# A nanobody against a Bacteroidota GIY-YIG nuclease family protein

A tryptophan lies midway along a largely hydrophobic strand of the target, a GIY-YIG nuclease family protein from Bacteroidota. That strand, with nearby helices and the start of the chain, forms the site addressed by this 113-residue nanobody. All the structures and binding effects here are computed, and none has been measured.

Target sequence, possibly one domain of the protein: MKQEFVVYILYSVKNKKTYVGITNNLIERFKSHNERGHGWTQKYRPWIVVWVEFFQDKEKARKKERYFKSGSGHYAKIKIIHDFLQTSGSYSSDS

Starting nanobody: EVQLVESGGGVVQPGGSLRLSCVASRIGYNIEIAAWYRQTPGNQRDWLATILSAGITNYADSVKGRFTVSRDNAKNTVYLQMNSLRPEDTALYYCRDVLKQYWGQGTLVTVSS

A model of the two together, with the target as the first chain:
């Protein structure tokens, strides 16, 4: 049976931190980052999801994760975060 | 309990276009991360596209350039615009709320000459 791998990016608005991860269970992993876990990301809660990309091939997912962690992927992350903040700010001003 | 409701499926000729919609059954419910999947008989559901509430999108290679996911946050509605449809796109199409484990019942798209 095919397995689903997820590459995701988290952003901490309060702390201006990013986290790139890979998982086969995004819901449990997100809870670990925001609620139950004891790792590095615990320090910078709360986290929001700003990128989700699904793969059936683990190697392709790992390649995408490495890209986001690389120098050339750095600009892609910055653009993702800037686009998120501009859109979220726009909708916030409407309320 | 919240249900997602897909609509817009139908029969179309190869090369044609369809626009699918997905809404939550509860008024005011916000689908934070929406994804579209499709399923053919005897197979697992295949991921097609994802859109976040901020409008960030990404696509599976198999549909990139032909399908566009979008959303209207004021209407709390997510769309899948499907262009240049092929017989291989015939499937039951599902909307998913990725962070809440909610799925729709599906809308059937049939592409045949």
């Amino acid at each position: 049976m095919k397995q689903e791998f997820v590459v995701y990016i988290l952003y901490s608005v309060k702390n201006k931190k990013t986290y790139v991860g890979i998982t086969n269970n995004l819901i449990e992993r997100f809870k670990s980052h925001n609620e139950r876990g004891h790792g590095w990301t615990q320090k910078y809660r709360p986290w929001i999801v700003v990128w989700v990309e699904f793969f059936q091939d683990k190697e392709k997912a790992r390649k995408k994760e490495r890209y986001f962690k690389s120098g050339s992927g750095h600009y892609a992350k910055i653009k993702i975060i800037h686009d998120f903040l501009q859109t979220s700010g726009s909708y916030s001003s409407d309320s | 309990e919240v249900q997602l409701v897909e609509s817009g499926g139908g029969v179309v000729q190869p090369g044609g276009s369809l626009r699918l919609s997905c809404v939550a059954s509860r008024i005011g419910y916000n689908i934070e991360i929406a994804a579209w999947y499709r399923q053919t008989p005897g197979n697992q559901r295949d991921w097609l596209a994802t859109i976040l509430s901020a409008g960030i999108t990404n696509y599976a290679d198999s549909v990139k350039g032909r399908f566009t996911v979008s959303r209207d946050n004021a209407k709390n509605t997510v769309y899948l615009q499907m262009n240049s449809l092929r017989p291989e796109d015939t499937a039951l199409y599902y909307c998913r709320d990725v962070l809440k484990q909610y799925w729709g019942q599906g809308t059937l798209v049939t592409v045949s000459s």

Numbering runs sequentially along each chain, with no antibody scheme. In the starting model, the binder's CDR2 lies against target Val49 to Val52 and the helix bearing Phe84, while CDR3 reaches target Leu26, Ile27 and Phe54. From the framework, Trp47 rests on target Phe54, and Tyr37 and Asp46 make polar contacts with target Glu4, Lys2 and Gln56.

Every change is in the binder. Each variant is built on and compared with the baseline, the best design so far.

## 1. Leu99Phe

Leu99, in CDR3, packs against target Leu26. When you put Leu99Phe into the binder, predicted affinity holds. The ring reaches target Ile27 and Phe30 as well, and binder Gln44 gains a hydrogen bond to target Gln56, but binder Gln101 comes off Ile27. The gains and loss may simply cancel, and Leu99 stays.

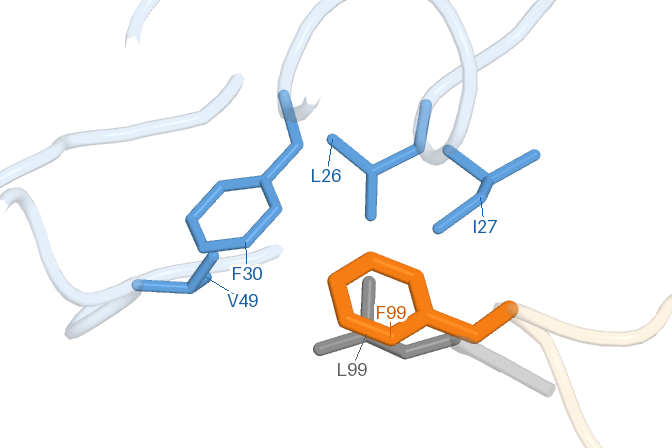
Leu99Phe beside target Leu26, Ile27 and Phe30, with the old side chain gray, the new one orange and target residues blue. Only one of the repeated predictions is pictured each time, with dashes for its possible hydrogen bonds; the discussion ignores those that don't recur across predictions.

## 2. Ile31Leu/Ile56Thr

Ile31 in CDR1 has no lasting contact with the target, while Ile56 in CDR2 leans on target Phe84. My read on this pair is probably no real difference in predicted affinity. Leu31 is equally uninvolved, and Thr56 only grazes target Val50 and Phe84, which suggests that a large hydrophobe is dispensable at 56. Neither change is kept.

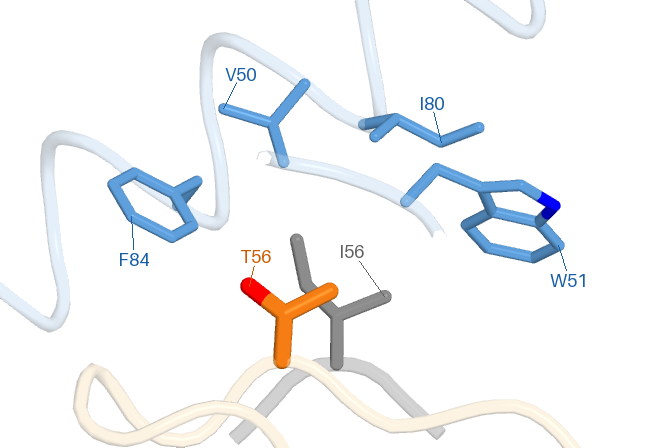
Ile56Thr near target Val50, Trp51 and Phe84.

## 3. Leu52Phe/Asn58Asp

Both positions are in CDR2. Leu52 covers target Val49 and Val50, and Asn58 packs against target Trp51 while hydrogen-bonding to the backbone of Val52. For this variant, the interface is predicted to bind worse. No reliable binding geometry emerges. The ring could crowd the strand, or aspartate could suit the backbone poorly, but the two cannot be separated and both are dropped.

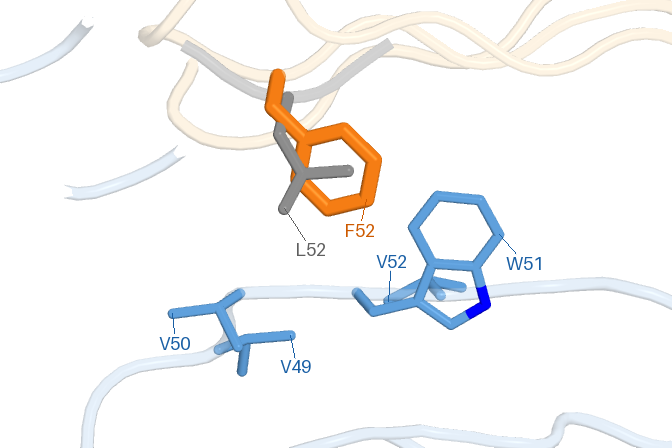
Leu52Phe beside the target strand from Val49 to Val52.

## 4. Thr57Asp/Arg96Tyr

Thr57 in CDR2 just brushes target Trp51, and Arg96 in CDR3 forms a salt bridge with target Glu4. The variant comes out likely on par with the baseline in computed binding. Asp57 still brushes the tryptophan, Tyr96 finds no stable partner, and binder Thr50 settles against target Val52. That packing might offset the missing salt bridge. The baseline stands.

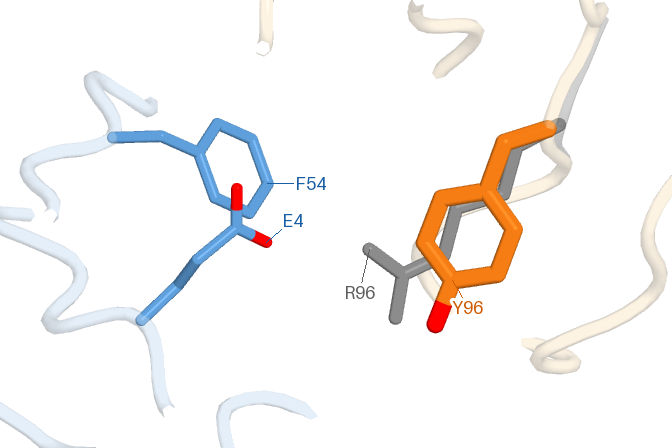
Arg96Tyr with target Glu4 and Phe54.

## 5. Asn58Trp/Val98Arg

Asn58 holds the target strand at Trp51 and Val52, and Val98 in CDR3 sits on target Phe54. Modelled with the target, this variant appears to be a far weaker binder. It cannot be placed with confidence. Both replacements are much larger, and one brings a charge to a hydrophobic contact, so either could be responsible. Both are discarded.

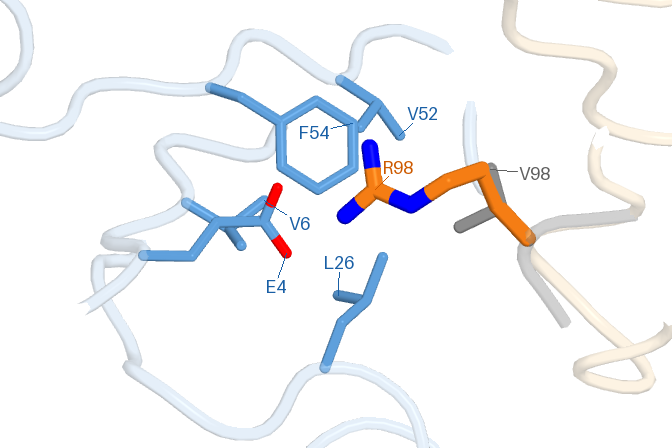
Val98Arg laid onto the earlier design's pose, near target Leu26, Val52 and Phe54.

## 6. Asn58Gly

Here Asn58, the partner of target Trp51 and the Val52 backbone, loses its side chain. Relative to the baseline, Asn58Gly makes the predicted interaction weaker. Again the complex is poorly defined, but this time the position is isolated. Glycine offers little to pack against the tryptophan and may also loosen the binder's backbone. Asn58 stays.

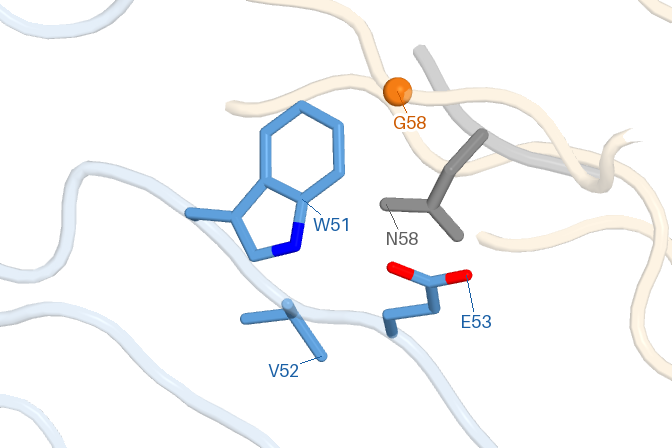
Asn58Gly opposite target Trp51, Val52 and Glu53.

## 7. Thr57Ser

Thr57 makes only glancing contact with target Trp51. With Thr57Ser in the binder, expected affinity is essentially unchanged. Serine makes the same faint contact, as aspartate did, so this side chain probably contributes little to the interface. Threonine is retained.

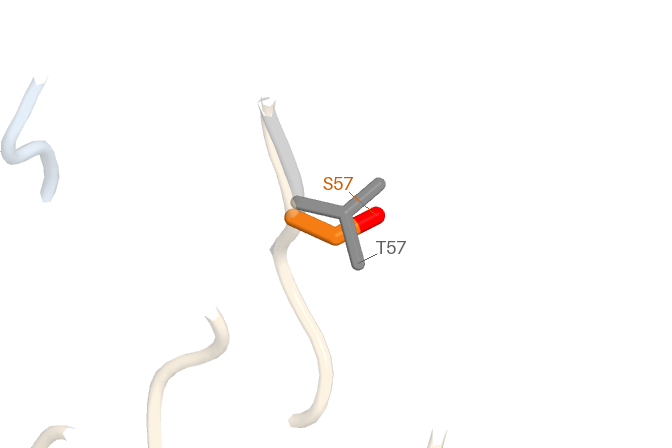
Thr57Ser, with no target residue close enough to be drawn.

## 8. Ala54Tyr/Asn58Tyr

Ala54 in CDR2 nestles against target Phe84 and makes a backbone hydrogen bond to target Thr87, while Asn58 meets Trp51 and Val52 on the target strand. I read the prediction for the two tyrosines as a probable loss in affinity. The model settles on no convincing arrangement. Rings may be too bulky for such close approaches, though either one could account for the result. Neither goes forward.

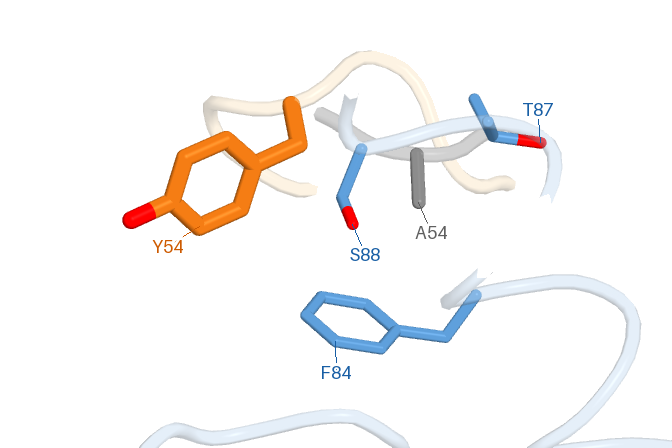
Ala54Tyr beside target Phe84, Thr87 and Ser88.

## 9. Ile56Val/Val98Met

Ile56 touches target Phe84, and Val98 touches target Phe54. In this variant, the modelled interface binds worse. The placement is too uncertain to give contacts. Since threonine, similar in size to valine, was tolerated at 56, I suspect the longer methionine at 98, although it is not tested alone. The baseline is unchanged.

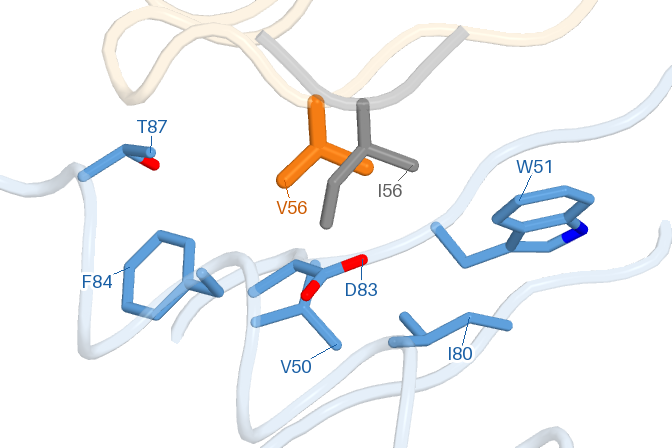
Ile56Val near target Val50, Trp51 and Phe84.

## 10. Gln101Ser

Gln101, in CDR3, lies against target Ile27. The serine variant is computed to be likely tighter than the baseline. Ser101 hardly reaches Ile27, so the contacts do not explain the gain. Perhaps a short side chain is easier to accommodate here than a long, flexible polar one. Gln101Ser joins the baseline.

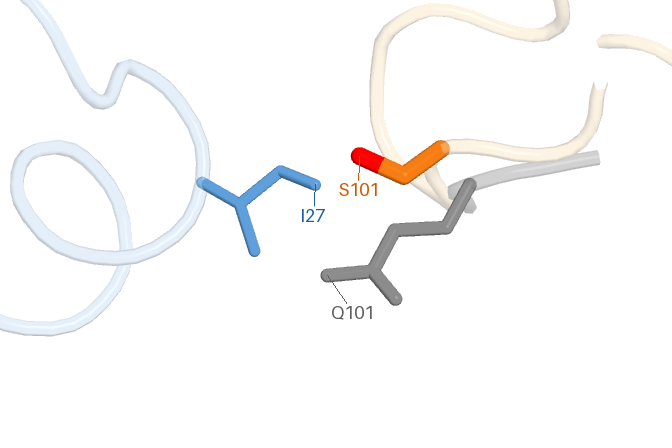
Gln101Ser next to target Ile27.

## 11. Ile56Thr/Asn58Thr

Ile56 rests on target Phe84, and Asn58 on target Trp51 with its hydrogen bond to the Val52 backbone. In the modelled complex, the double threonine variant looks like a stronger binder. Thr56 now packs against Trp51. Thr58 keeps the tryptophan contact and the hydrogen bond, and extends to target Glu53.

Threonine is compact, favors strand geometry and offers both a methyl and a hydroxyl, which plausibly suits an aromatic ring beside accessible backbone. Ile56Thr made no evident difference in variant 2, hinting at position 58, but the pair may work together. Both are carried forward.

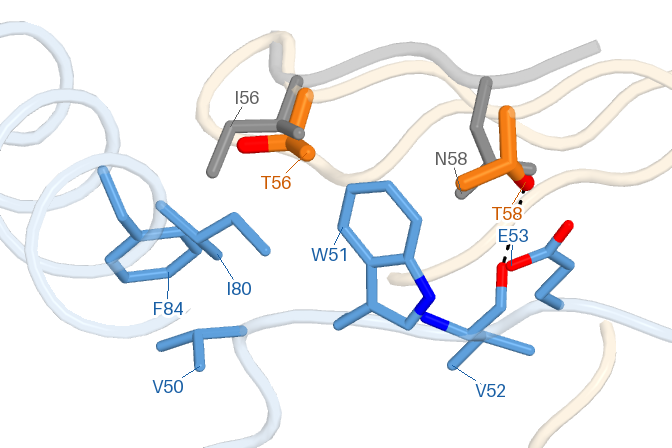
Ile56Thr/Asn58Thr along target Trp51, Val52 and Glu53, with Phe84 nearby.

## 12. Ile31Leu/Ala54Ser

Ile31 still has no persistent target contact, and Ala54 packs against target Phe84. Compared with the baseline, these changes weaken the predicted interaction. Leu31 stays clear of the target and Ser54 stays on Phe84, so the contacts offer no explanation. Both changes are set aside.

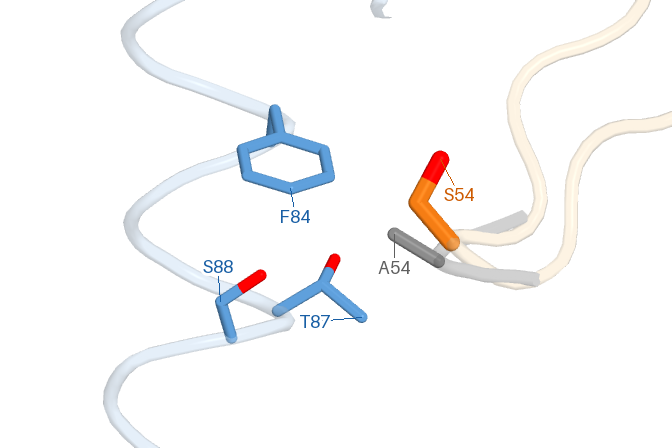
Ala54Ser beside target Phe84, Thr87 and Ser88.

## 13. Arg96Thr

Arg96 pairs with the carboxylate of target Glu4. Put Arg96Thr into the binder and predicted affinity falls. Threonine, short and uncharged, makes no sustained target contact. The lost salt bridge is a likely cause, yet variant 4 gave it up at no apparent cost, so tyrosine's bulk or the other differences in that design may have compensated. Arg96 stays.

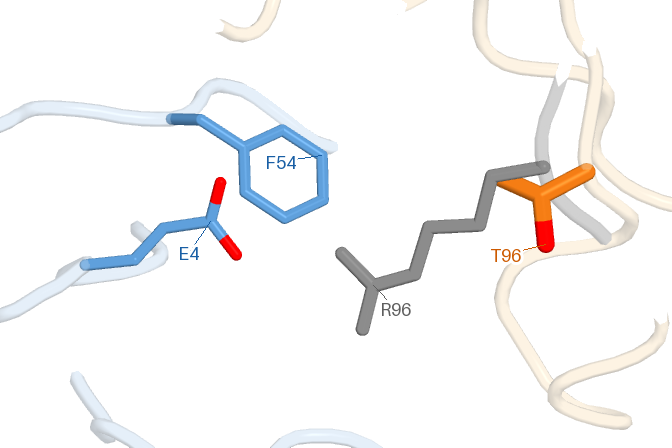
Arg96Thr with target Glu4 and Phe54.

## 14. Ser101Asn

Ser101 only skims target Ile27. My reading of the model for Ser101Asn is probably no real change in affinity. Asparagine restores packing against Ile27 without benefit. Together with the glutamine result, this suggests that a shorter side chain matters more here than touching the isoleucine. Serine remains.

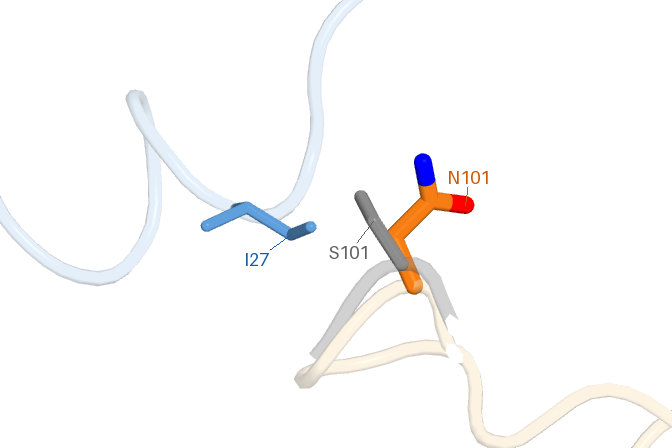
Ser101Asn next to target Ile27.

## 15. Ile33Val/Thr50Ile

Ile33 in CDR1 now spans target Val49 and Val52, and Thr50 in CDR2 also touches target Val52. For this variant, the interface is predicted to bind far worse. Val33 keeps Val52 but loses Val49, while Ile50 reaches target Phe54 in addition to Val52. Thinner coverage at 33 or crowding at 50 could each contribute. Neither change is adopted.

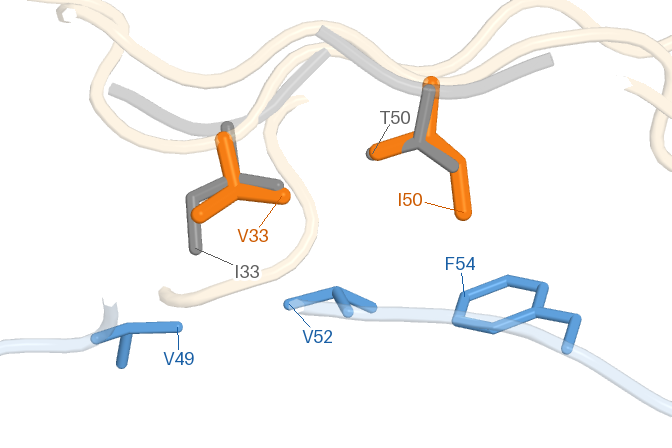
Ile33Val/Thr50Ile facing target Val49, Val52 and Phe54.

## 16. Ile33Val/Thr56Ile

Ile33 covers target Val49 and Val52, and Thr56 lies on target Trp51. This variant is likely much looser than the baseline, by prediction. Val33 retains both valine contacts, and Ile56 touches target Val50, Trp51 and Phe84, so lost contacts are not the explanation. Ile33Val is common to this large drop and the previous one, suggesting that isoleucine fills the space better, but the reversal at 56 may share the blame. The baseline keeps both its residues.

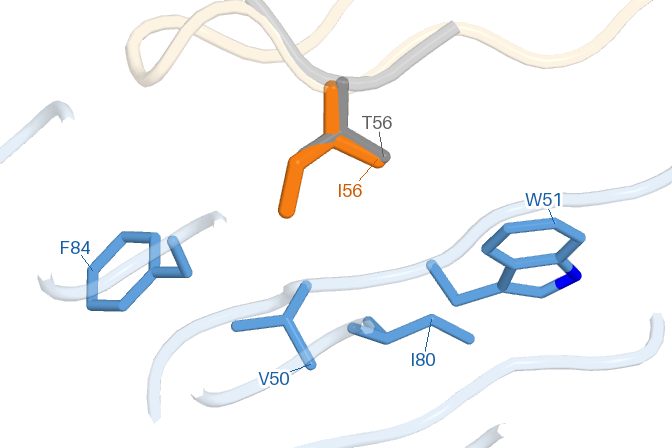
Thr56Ile among target Val50, Trp51, Ile80 and Phe84.

## 17. Ser53Arg/Gly55Leu

Neither Ser53 nor Gly55, both in CDR2, makes steady contact with the target. Modelled in complex, the variant seems to be a stronger binder. Leu55 packs against target Thr87 and Tyr91, where the helix gives way to a loop. Arg53 finds no regular partner, and binder Gln44 loses a hydrogen bond that the baseline makes to the backbone of target Lys2. Covering fresh surface with leucine is the natural explanation, though the arginine cannot be excluded. Both changes enter the baseline.

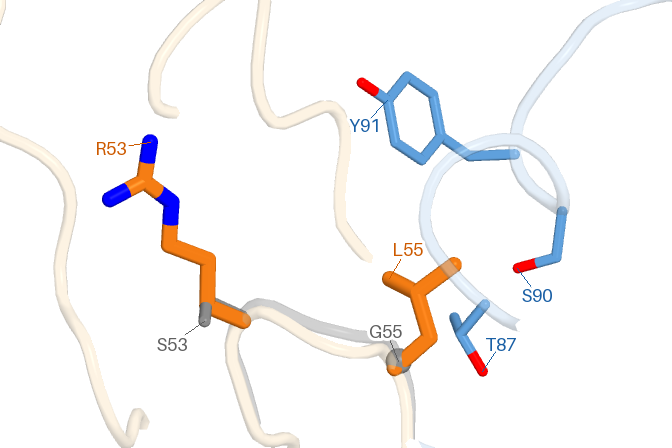
Ser53Arg/Gly55Leu near target Thr87, Ser90 and Tyr91.

## 18. Ala54Ser

Ala54 now packs against both Phe84 and Thr87 of the target. Relative to the baseline, Ala54Ser makes the predicted interaction neither stronger nor weaker. Ser54 keeps Phe84 and makes a backbone hydrogen bond to Thr87. Binder Arg53 moves onto target Tyr91, while binder Leu55 leaves Thr87. This looks like an even exchange, so the loss in variant 12 may reflect Ile31Leu or the earlier loop sequence. Ala54 stays.

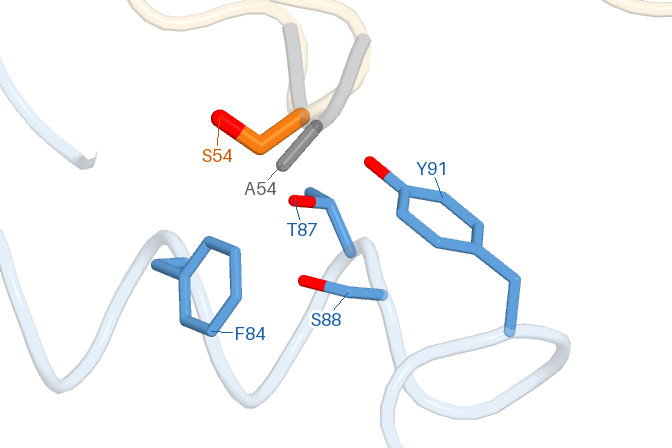
Ala54Ser with target Phe84, Thr87 and Tyr91.

## 19. Ile33Glu/Leu55Ala

Ile33 sits on target Val49 and Val52, and Leu55 on target Thr87 and Tyr91. When you put Ile33Glu/Leu55Ala into the binder, predicted affinity falls sharply. No dependable complex is obtained. A carboxylate against valines should be costly, and alanine probably gives up most of leucine's packing, but their shares are unknown. Both changes are rejected.

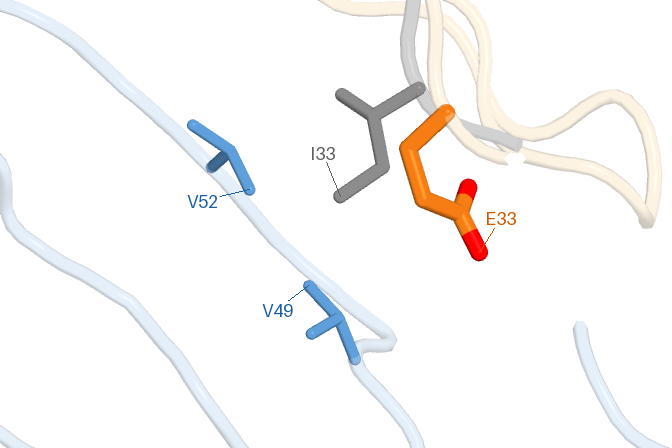
Ile33Glu facing target Val49 and Val52.

## What this target wants from a binder

The best design is variant 17, which carries Ser53Arg/Gly55Leu/Ile56Thr/Asn58Thr/Gln101Ser. It is predicted to bind far better than the starting nanobody, with moderate confidence in the modelled interface.

Final nanobody: EVQLVESGGGVVQPGGSLRLSCVASRIGYNIEIAAWYRQTPGNQRDWLATILRALTTTYADSVKGRFTVSRDNAKNTVYLQMNSLRPEDTALYYCRDVLKSYWGQGTLVTVSS

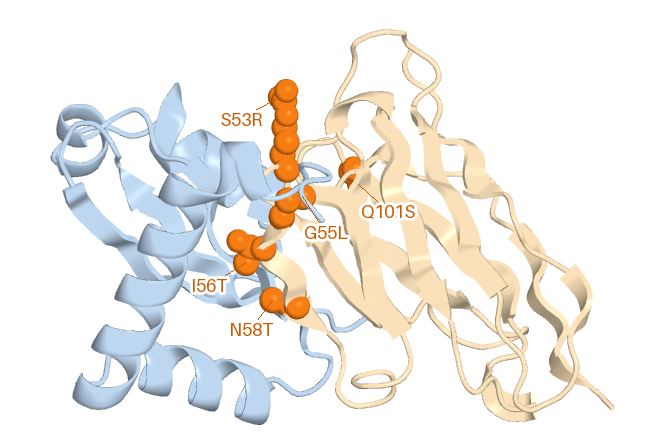
The whole final complex, with the target pale blue, the binder pale orange and the side chains that differ from the start as orange spheres.

The predictions favor a close fit along the target's hydrophobic strand. That means aliphatic binder residues, Ile33 over target Val49 and Val52, Leu52 on target Val50, and Val98 beside framework Trp47 on target Phe54. At target Trp51 they favor compact threonines at binder 56 and 58, with the hydrogen bond from 58 to the Val52 backbone preserved.

Around this core, the preferred design has a small residue at 54 against target Phe84, and Leu55, introduced with Arg53, reaching target Thr87 and Tyr91. Binder Arg96 and Tyr37 answer the charge of target Glu4, although the salt bridge is not indispensable in every setting. Leucine or phenylalanine serves at binder 99 against target Leu26 and Phe30, and a short polar residue suits 101.

The predictions argue against glycine at 58 and threonine at 96, each tested alone. From paired changes, and so less certainly, they also discourage shortening or charging 33, enlarging 50 or 98, aromatics at 52, 54 or 58, and aspartate at 58. Extra contacts alone are a poor guide, since several variants add them with no predicted benefit.